The target is a TPM domain-containing protein from Bacteroidales: MKANFNSSDLSRYIHSKVDEWTEALLFACKEACIKMVARARQSGMYQDQTGALRSSIGYVLYHNGVEVSSSFESTGGEKGDEGAQTGLALARKKADEAGNKTIVAIVVAGMDYALYMESKGRDVLTGSTKQFADDLKEGMDEAICPTTYQ

The starting design is a 78-residue minibinder: QSKKKKKLKKLLEKEDDEEFDFLDLGDIEMEEEEDEEGEVFIVPITDEFEDEEEMKLFLMAPEKLKKKLKKKKKKKLQ

Co-folded model of the target and the binder:
């Protein structure tokens, strides 16, 4: 008699497990983005008298070319809503330029000339590639906690 | 529950803890840009497998997949 297990069952299991890894990666990316945005918004390294610059800090997260998560919220101030719209527009522009990839995570601080002069050219996002990578790894560890079932 | 599913689960637990995770595939590029429009941090992640055999290697023997991907990188550079 042939075995109860076949290549069709293995293929379906393999694809299911890869999908689980992809979803865990999406979760970890979102958490890392949220942490990076929070760090940048709390930074004292720049001036933000109108609220526009802080409000322009946010992220988008794309999966197979489709936006699955984003966060741009005004912090208040005279130009908070304008800042949030500027940041969101920039993030979506960059996501479109990145093309269809499995996952694209984008964190921005949206600046035009007026916002640039307000910040006086200071680094807003801090450029913490290593910190983002560490947060991503930590988030993956949390998302991949094995579930044993029998 | 099939014996192969138990074997796969055991391998995944081992690989996650000790030698290999998805981030070590080298397909995660982190880019920083600054221009007139603002500062941008971009993380494009490509986890496309060429076929099911690569998916199977990722789940069952990720060190073999790592070697295979290094070979493909060398070929592209020729």
């Amino acid at each position: 008699m042939k075995a109860n297990f076949n290549s069709s069952d293995l293929s379906r299991y393999i694809h299911s497990k890869v999908d689980e890894w992809t979803e865990a990666l999406l979760f970890a990316c979102k958490e890392a983005c949220i942490k990076m945005v929070a760090r940048a918004r709390q930074s004292g390294m720049y001036q933000d008298q109108t609220g526009a610059l802080r409000s322009s800090i946010g992220y988008v997260l794309y999966h197979n070319g489709v936006e699955v998560s984003s966060s741009f919220e005004s912090t208040g101030g005279e130009k908070g809503d304008e800042g949030a719209q500027t940041g969101l527009a920039l993030a979506r522009k960059k996501a479109d330029e990145a093309g269809n990839k499995t996952i694209v995570a984008i964190v921005v601080a949206g600046m035009d000339y007026a916002l640039y002069m307000e910040s006086k050219g200071r680094d807003v996002l801090t450029g913490s590639t290593k910190q983002f990578a560490d947060d991503l790894k930590e988030g993956m560890d949390e998302a991949i906690c094995p579930t044993t079932y029998q | 529950q099939s014996k192969k599913k138990k074997k796969l689960k055991k391998l995944l637990e081992k690989e996650d803890d000790e030698e290999f995770d998805f981030l070590d595939l080298g397909d995660i590029e982190m880019e920083e840009e600054e221009d007139e429009e603002g500062e941008v941090f971009i993380v494009p992640i490509t986890d496309e497998f060429e076929d099911e055999e690569e998916m199977k290697l990722f789940l069952m023997a990720p060190e073999k997949l790592k070697k295979k991907l290094k070979k493909k990188k060398k070929k592209k550079l020729q």

Nothing here has been made or tested: structures and outcomes alike are computed. All changes are to the binder, and three-letter residue names belong to the target unless marked otherwise.

The binder's second strand pairs with a target strand through backbone hydrogen bonds at Ile103, Ala105, Val107 and Ala109. Its second helix rests on a hydrophobic patch formed by Ile14, Val18 and Trp21. This design is our current lead until another beats it.

Leucine 12, in the first helix, grazes Lys17 and Trp21, while loop aspartate 47 hydrogen-bonds to Thr22 and Thr102. True or false: changing leucine 12 to glutamine and aspartate 47 to serine strengthens binding?

Prediction: False; binding is essentially unchanged, so the lead stays. The glutamine makes no lasting contact and the serine touches Trp21. The aspartate's hydrogen bonds appear dispensable.

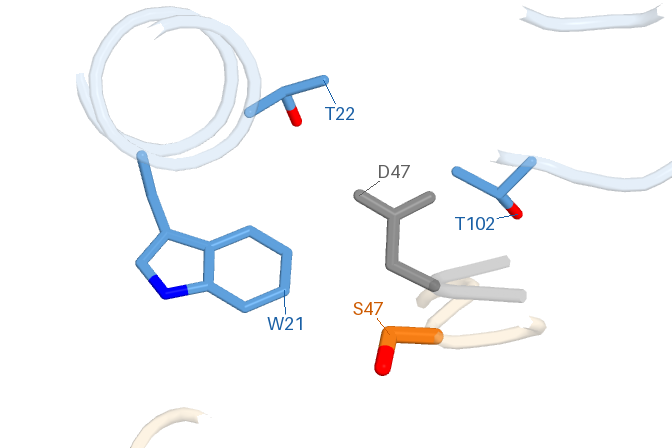
Aspartate 47 (old side chain, gray) to serine (new, orange), with target Trp21, Thr22 and Thr102 in blue. Each close-up shows one of several predicted models, with close polar atoms joined by dashes; the discussion ignores those that don't recur across predictions.

Loop phenylalanines 22 and 49 cover hydrophobic surface, the former at Trp21 and Leu25, the latter at Val18. Is phenylalanine 22 to methionine plus phenylalanine 49 to histidine an upgrade or a downgrade?

Prediction: A downgrade. No reliable pose emerges. A flexible chain and a more polar ring may cover this surface less well.

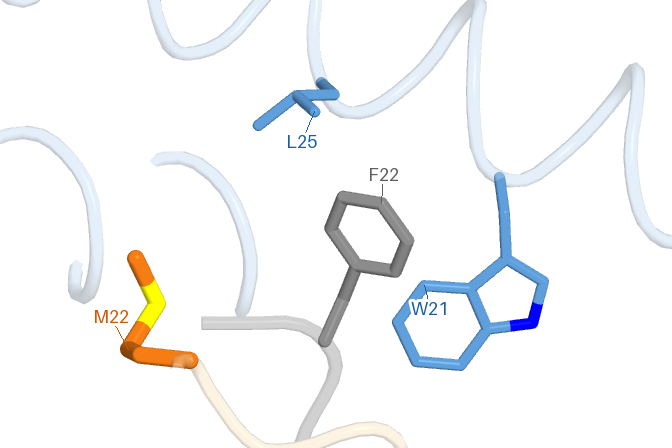
Phenylalanine 22 to methionine, overlaid on the earlier pose beside Trp21 and Leu25.

Serine 2 makes no stable target contact, while phenylalanine 22 leans on Trp21 and Leu25. What do serine 2 to threonine and phenylalanine 22 to tyrosine do for binding?

Prediction: Very little, and neither is kept. The threonine stays unengaged and the tyrosine rests on Met140, perhaps trading one hydrophobic contact for another.

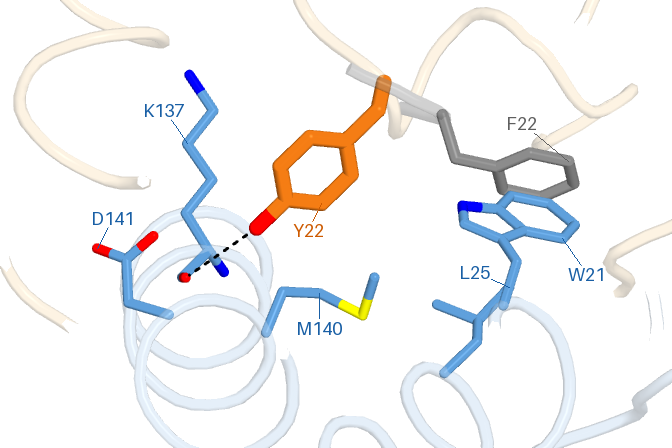
Phenylalanine 22 to tyrosine, near Trp21, Leu25 and Met140.

Phenylalanine 41, on the pairing strand, nestles against Met36, Val107, Thr129 and Phe132; helical phenylalanine 58 meets Trp21. Does phenylalanine 41 to serine with phenylalanine 58 to tyrosine help, hurt or do neither?

Prediction: It hurts. The pose is uncertain, but little serine probably leaves a hydrophobic pocket unfilled. The tyrosine could also contribute.

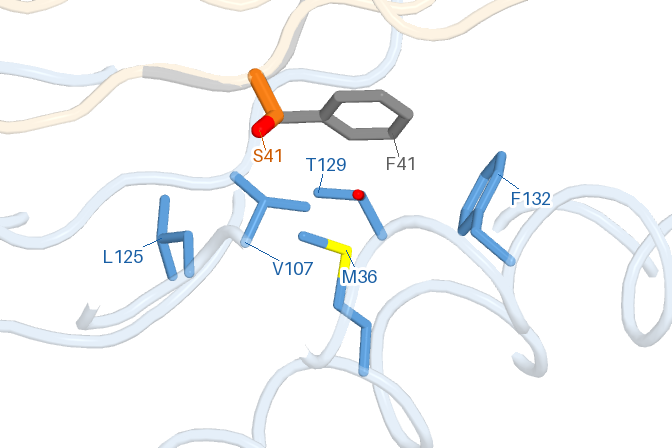
Phenylalanine 41 to serine, among Met36, Val107 and Phe132.

Lysine 6, in the first helix, brushes Gln150; lysine 73, in the second, has no steady partner. Would lysine 6 to tyrosine and lysine 73 to arginine weaken binding?

Prediction: No, this design binds far better and becomes the current lead. The tyrosine and binder Leu11 settle on Thr129, and binder Leu8 reaches Ala133 and Leu136. Recruiting the first helix may explain the gain, though the arginine, still without a partner, cannot be ruled out.

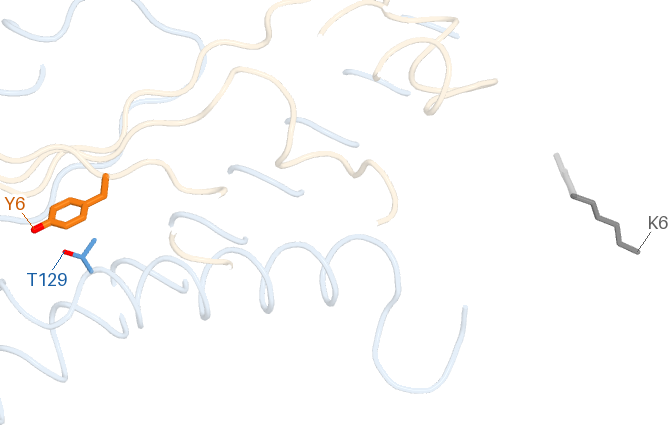
Lysine 6 to tyrosine beside Thr129, with the old binder overlaid on the new pose.

On the pairing strand, proline 44 touches Lys101 and threonine 46 skims Lys101 and Thr102. How would affinity compare after proline 44 to lysine and threonine 46 to aspartate?

Prediction: Lower than the current lead's. The lysine contacts Ala98 and Lys101, and the aspartate forms a salt bridge with Lys101. But binder Glu52 loses Ser11 and Ile14, suggesting a cost at the second helix.

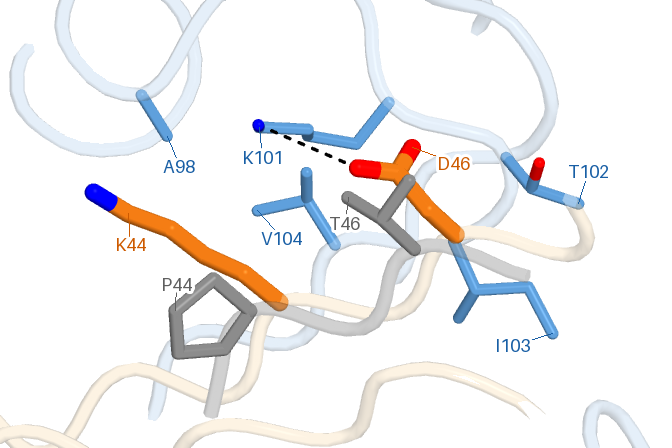
Proline 44 to lysine and threonine 46 to aspartate, near Ala98 and Lys101.

Phenylalanine 22 now lies against Trp21, Met140 and Ile144, and phenylalanine 41 fills its pocket by Phe132. True or false: phenylalanine 22 to tryptophan with phenylalanine 41 to isoleucine strengthens binding?

Prediction: False; binding gets much weaker. With no trustworthy pose, we can only guess that tryptophan is too bulky or that branched isoleucine cannot replace a flat ring.

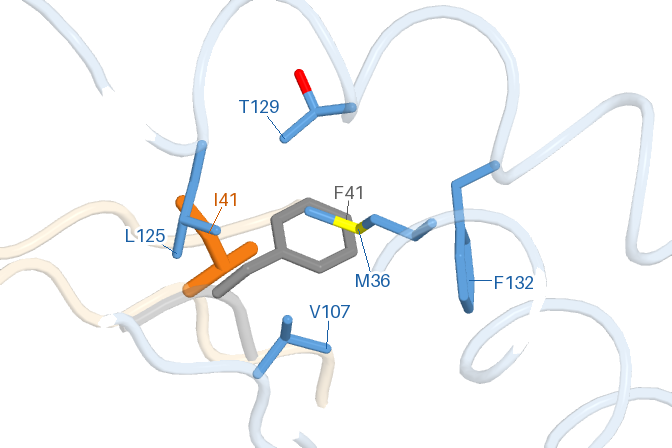
Phenylalanine 41 to isoleucine, among Met36, Val107 and Phe132.

Phenylalanine 22 has those same three partners, and isoleucine 42, on the pairing strand, sits against Ile106. Is phenylalanine 22 to valine plus isoleucine 42 to threonine an upgrade or a downgrade?

Prediction: A large downgrade. The valine holds no stable contact, and neighboring binder Leu23 loses Leu136. The threonine still meets Ile106 but is more polar, so both changes plausibly reduce hydrophobic burial.

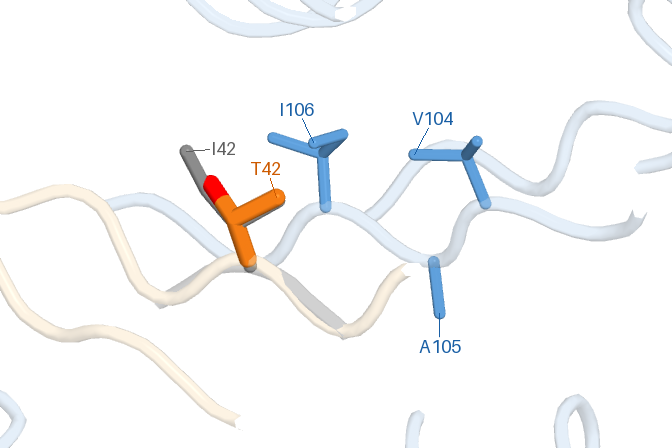
Isoleucine 42 to threonine, beside Val104 and Ile106.

Valine 43 touches Phe132 and pairs with the Ala105 backbone; proline 44 touches Lys101. What do valine 43 to methionine and proline 44 to aspartate do for binding?

Prediction: They impair it. The methionine additionally reaches Cys29 and the aspartate pairs with the charge of Lys101, but binder Phe22 loses Trp21 and binder Glu52 its hydrogen bond to His15. Extra bulk or lost proline rigidity may shift the binder.

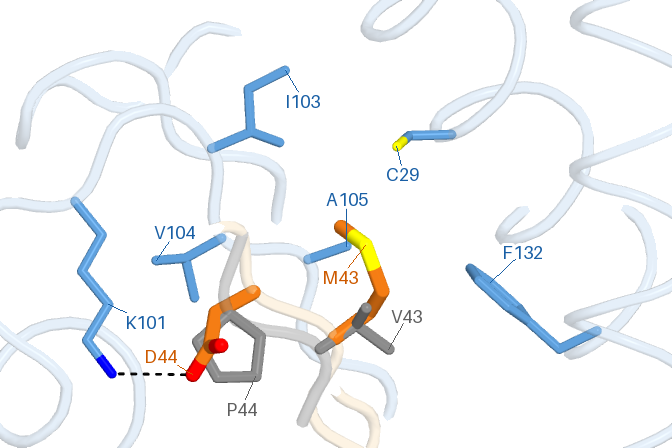
Valine 43 to methionine and proline 44 to aspartate, near Cys29, Lys101 and Phe132.

Neither glycine 26, in a loop, nor proline 62, in the second helix, consistently touches the target. Does glycine 26 to valine with proline 62 to alanine help, hurt or do neither?

Prediction: It helps, giving a new lead. The alanine packs against Trp21, which the valine grazes, and binder Leu59 gains Val18. Alanine may make a more regular helix than proline. Notably, binder Tyr6 and Leu8 give up the contacts they gained earlier.

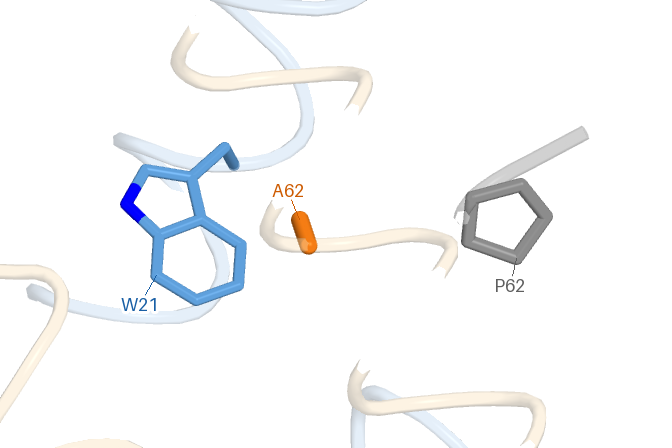
Proline 62 to alanine beside Trp21, with the old binder overlaid on the new pose.

Loop glutamate 37 touches Leu90, salt-bridges to Lys93 and bonds to the Met111 backbone; phenylalanine 41 occupies its pocket. Would glutamate 37 to histidine and phenylalanine 41 to tyrosine weaken binding?

Prediction: No, it is about the same, and the lead stands. The histidine keeps only the backbone bond. The tyrosine retains Met36, Thr129 and Phe132, suggesting the pocket accepts a similar ring.

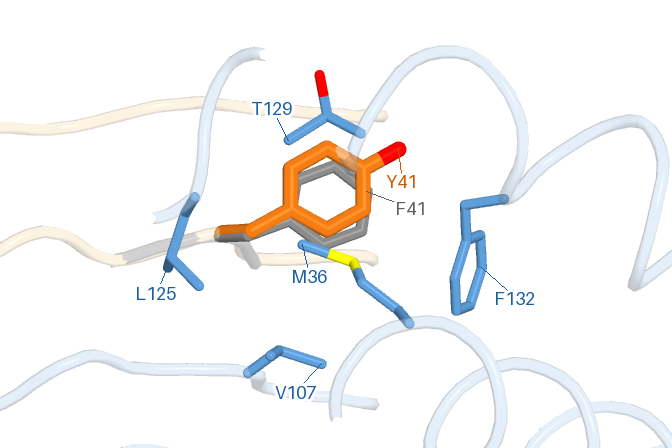
Phenylalanine 41 to tyrosine, among Met36, Thr129 and Phe132.

Proline 44 now only skims Ile103 and Val104, as aspartate 47 does Thr22 and Thr102. How would affinity compare after proline 44 to isoleucine and aspartate 47 to isoleucine?

Prediction: Lower. Isoleucine 44 meets Ala98 and Lys101, and isoleucine 47 meets Thr22 and Thr102, yet binder Glu37 loses Lys93 and Met111. Again, replacing this proline coincides with distant losses, hinting that it positions the strand.

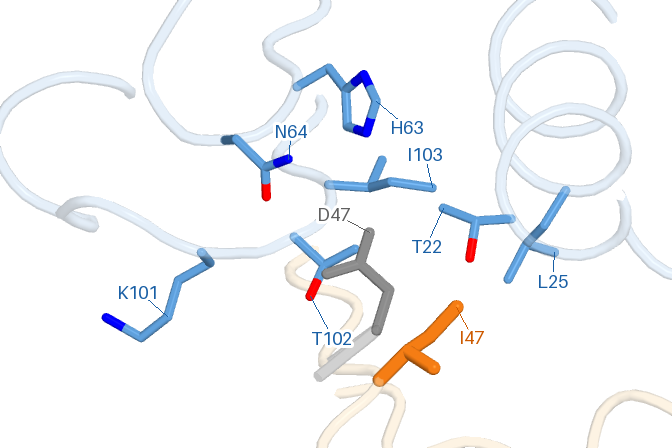
Aspartate 47 to isoleucine, near Thr22 and Thr102.

In the current lead, glutamate 37 holds Leu90, Lys93 and Met111, while aspartate 47 brushes Thr22 and Thr102. True or false: glutamate 37 to aspartate with aspartate 47 to asparagine strengthens binding?

Prediction: True, and this becomes the current lead. The shorter acid keeps Lys93 and Met111. The asparagine and binder Ile45 each gain a backbone hydrogen bond to Thr102, which may secure the strand's end, though neither change is tried alone.

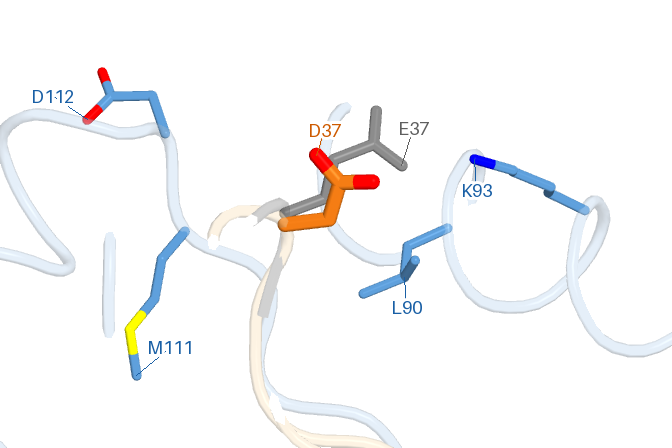
Glutamate 37 to aspartate, near Leu90, Lys93 and Met111.

Glutamate 33, on the first strand, salt-bridges to Lys94; helical lysine 66 lies against Ile144. Is glutamate 33 to methionine plus lysine 66 to arginine an upgrade or a downgrade?

Prediction: Neither; a sideways move that is not kept. The arginine retains Ile144 and the methionine scarcely reaches Lys94, so that salt bridge seems expendable.

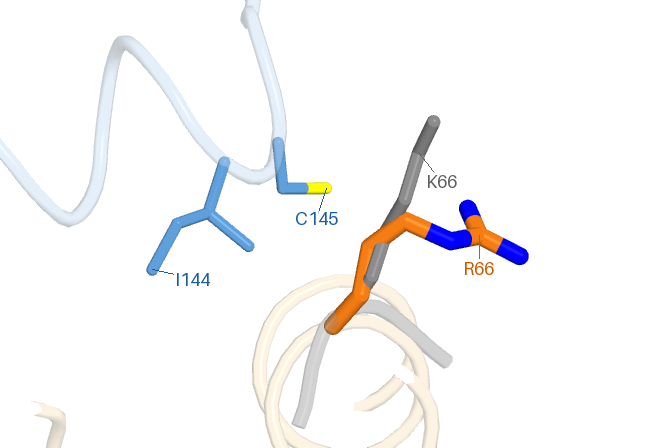
Lysine 66 to arginine, beside Ile144 and Cys145.

On the first strand, methionine 30 covers Thr129, Phe132 and Ala133, and glutamate 32 hydrogen-bonds to Thr129. Does methionine 30 to glutamine with glutamate 32 to leucine help, hurt or do neither?

Prediction: Neither, leaving the lead in place. The glutamine makes only faint contact, while the leucine finds Leu125 and Thr126, possibly offsetting the loss.

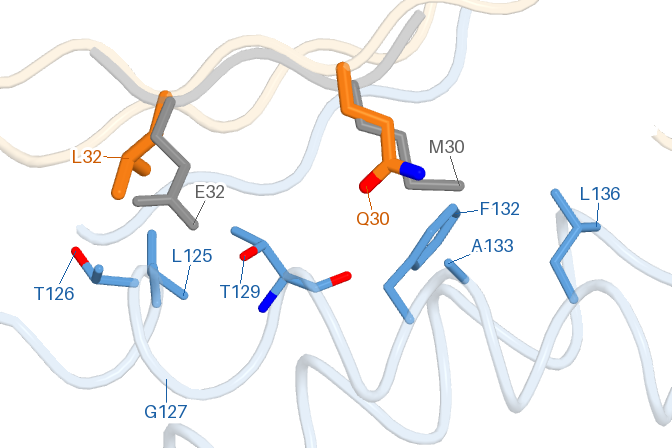
Methionine 30 to glutamine and glutamate 32 to leucine, near Leu125, Thr129 and Phe132.

In the second helix, glutamate 52 contacts Ser11 and His15, and leucine 59 contacts Ile14, Lys17 and Val18. Would glutamate 52 to serine and leucine 59 to tryptophan weaken binding?

Prediction: No, it is comparable, and the lead is unchanged. The serine disengages, and the tryptophan spans Tyr13, Ile14 and Lys17, its broad ring perhaps compensating.

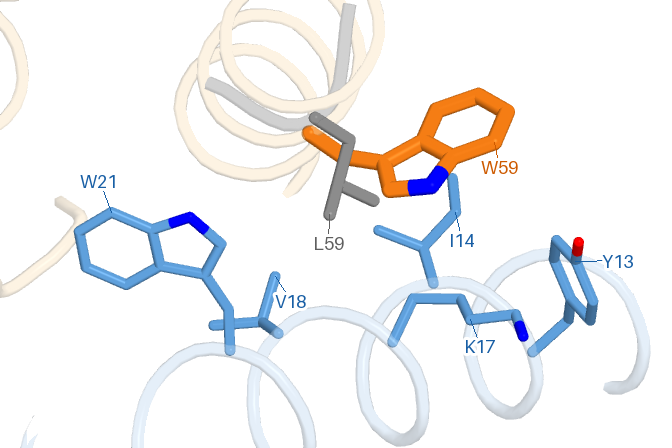
Leucine 59 to tryptophan, beside Tyr13, Ile14 and Lys17.

The best design carries lysine 6 to tyrosine, glycine 26 to valine, glutamate 37 to aspartate, aspartate 47 to asparagine, proline 62 to alanine and lysine 73 to arginine. It is predicted to bind far better than the start, with a confidently modelled interface in which binder Arg73 now salt-bridges to Glu142 and hydrogen-bonds to the Cys145 backbone.

Its sequence is: QSKKKYKLKKLLEKEDDEEFDFLDLVDIEMEEEEDEDGEVFIVPITNEFEDEEEMKLFLMAAEKLKKKLKKKRKKKLQ

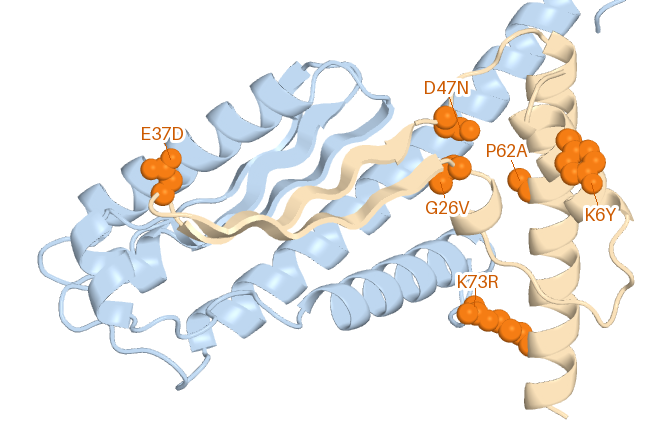
The final complex, with the target pale blue, the binder pale orange and changed side chains as orange spheres.

So what does this target want? The predictions favor a paired strand with hydrophobic side chains at binder positions 40 to 43 and 45, including phenylalanine or tyrosine at 41, and proline at 44. Aspartate 37 and asparagine 47 together suit its ends. Around Val18 and Trp21, they favor phenylalanine or tyrosine at 22, phenylalanine at 49 and a hydrophobic helix face at 55, 58 and 59. Alanine 62 helps alongside valine 26, and the largest predicted gain comes from tyrosine 6 with arginine 73.

Because the changes come in pairs, blame is tentative, but the predictions discourage losing the aromatic ring at 22 or 41, or replacing proline 44. A new salt bridge to Lys101 appears not to be worth loosening the interface elsewhere.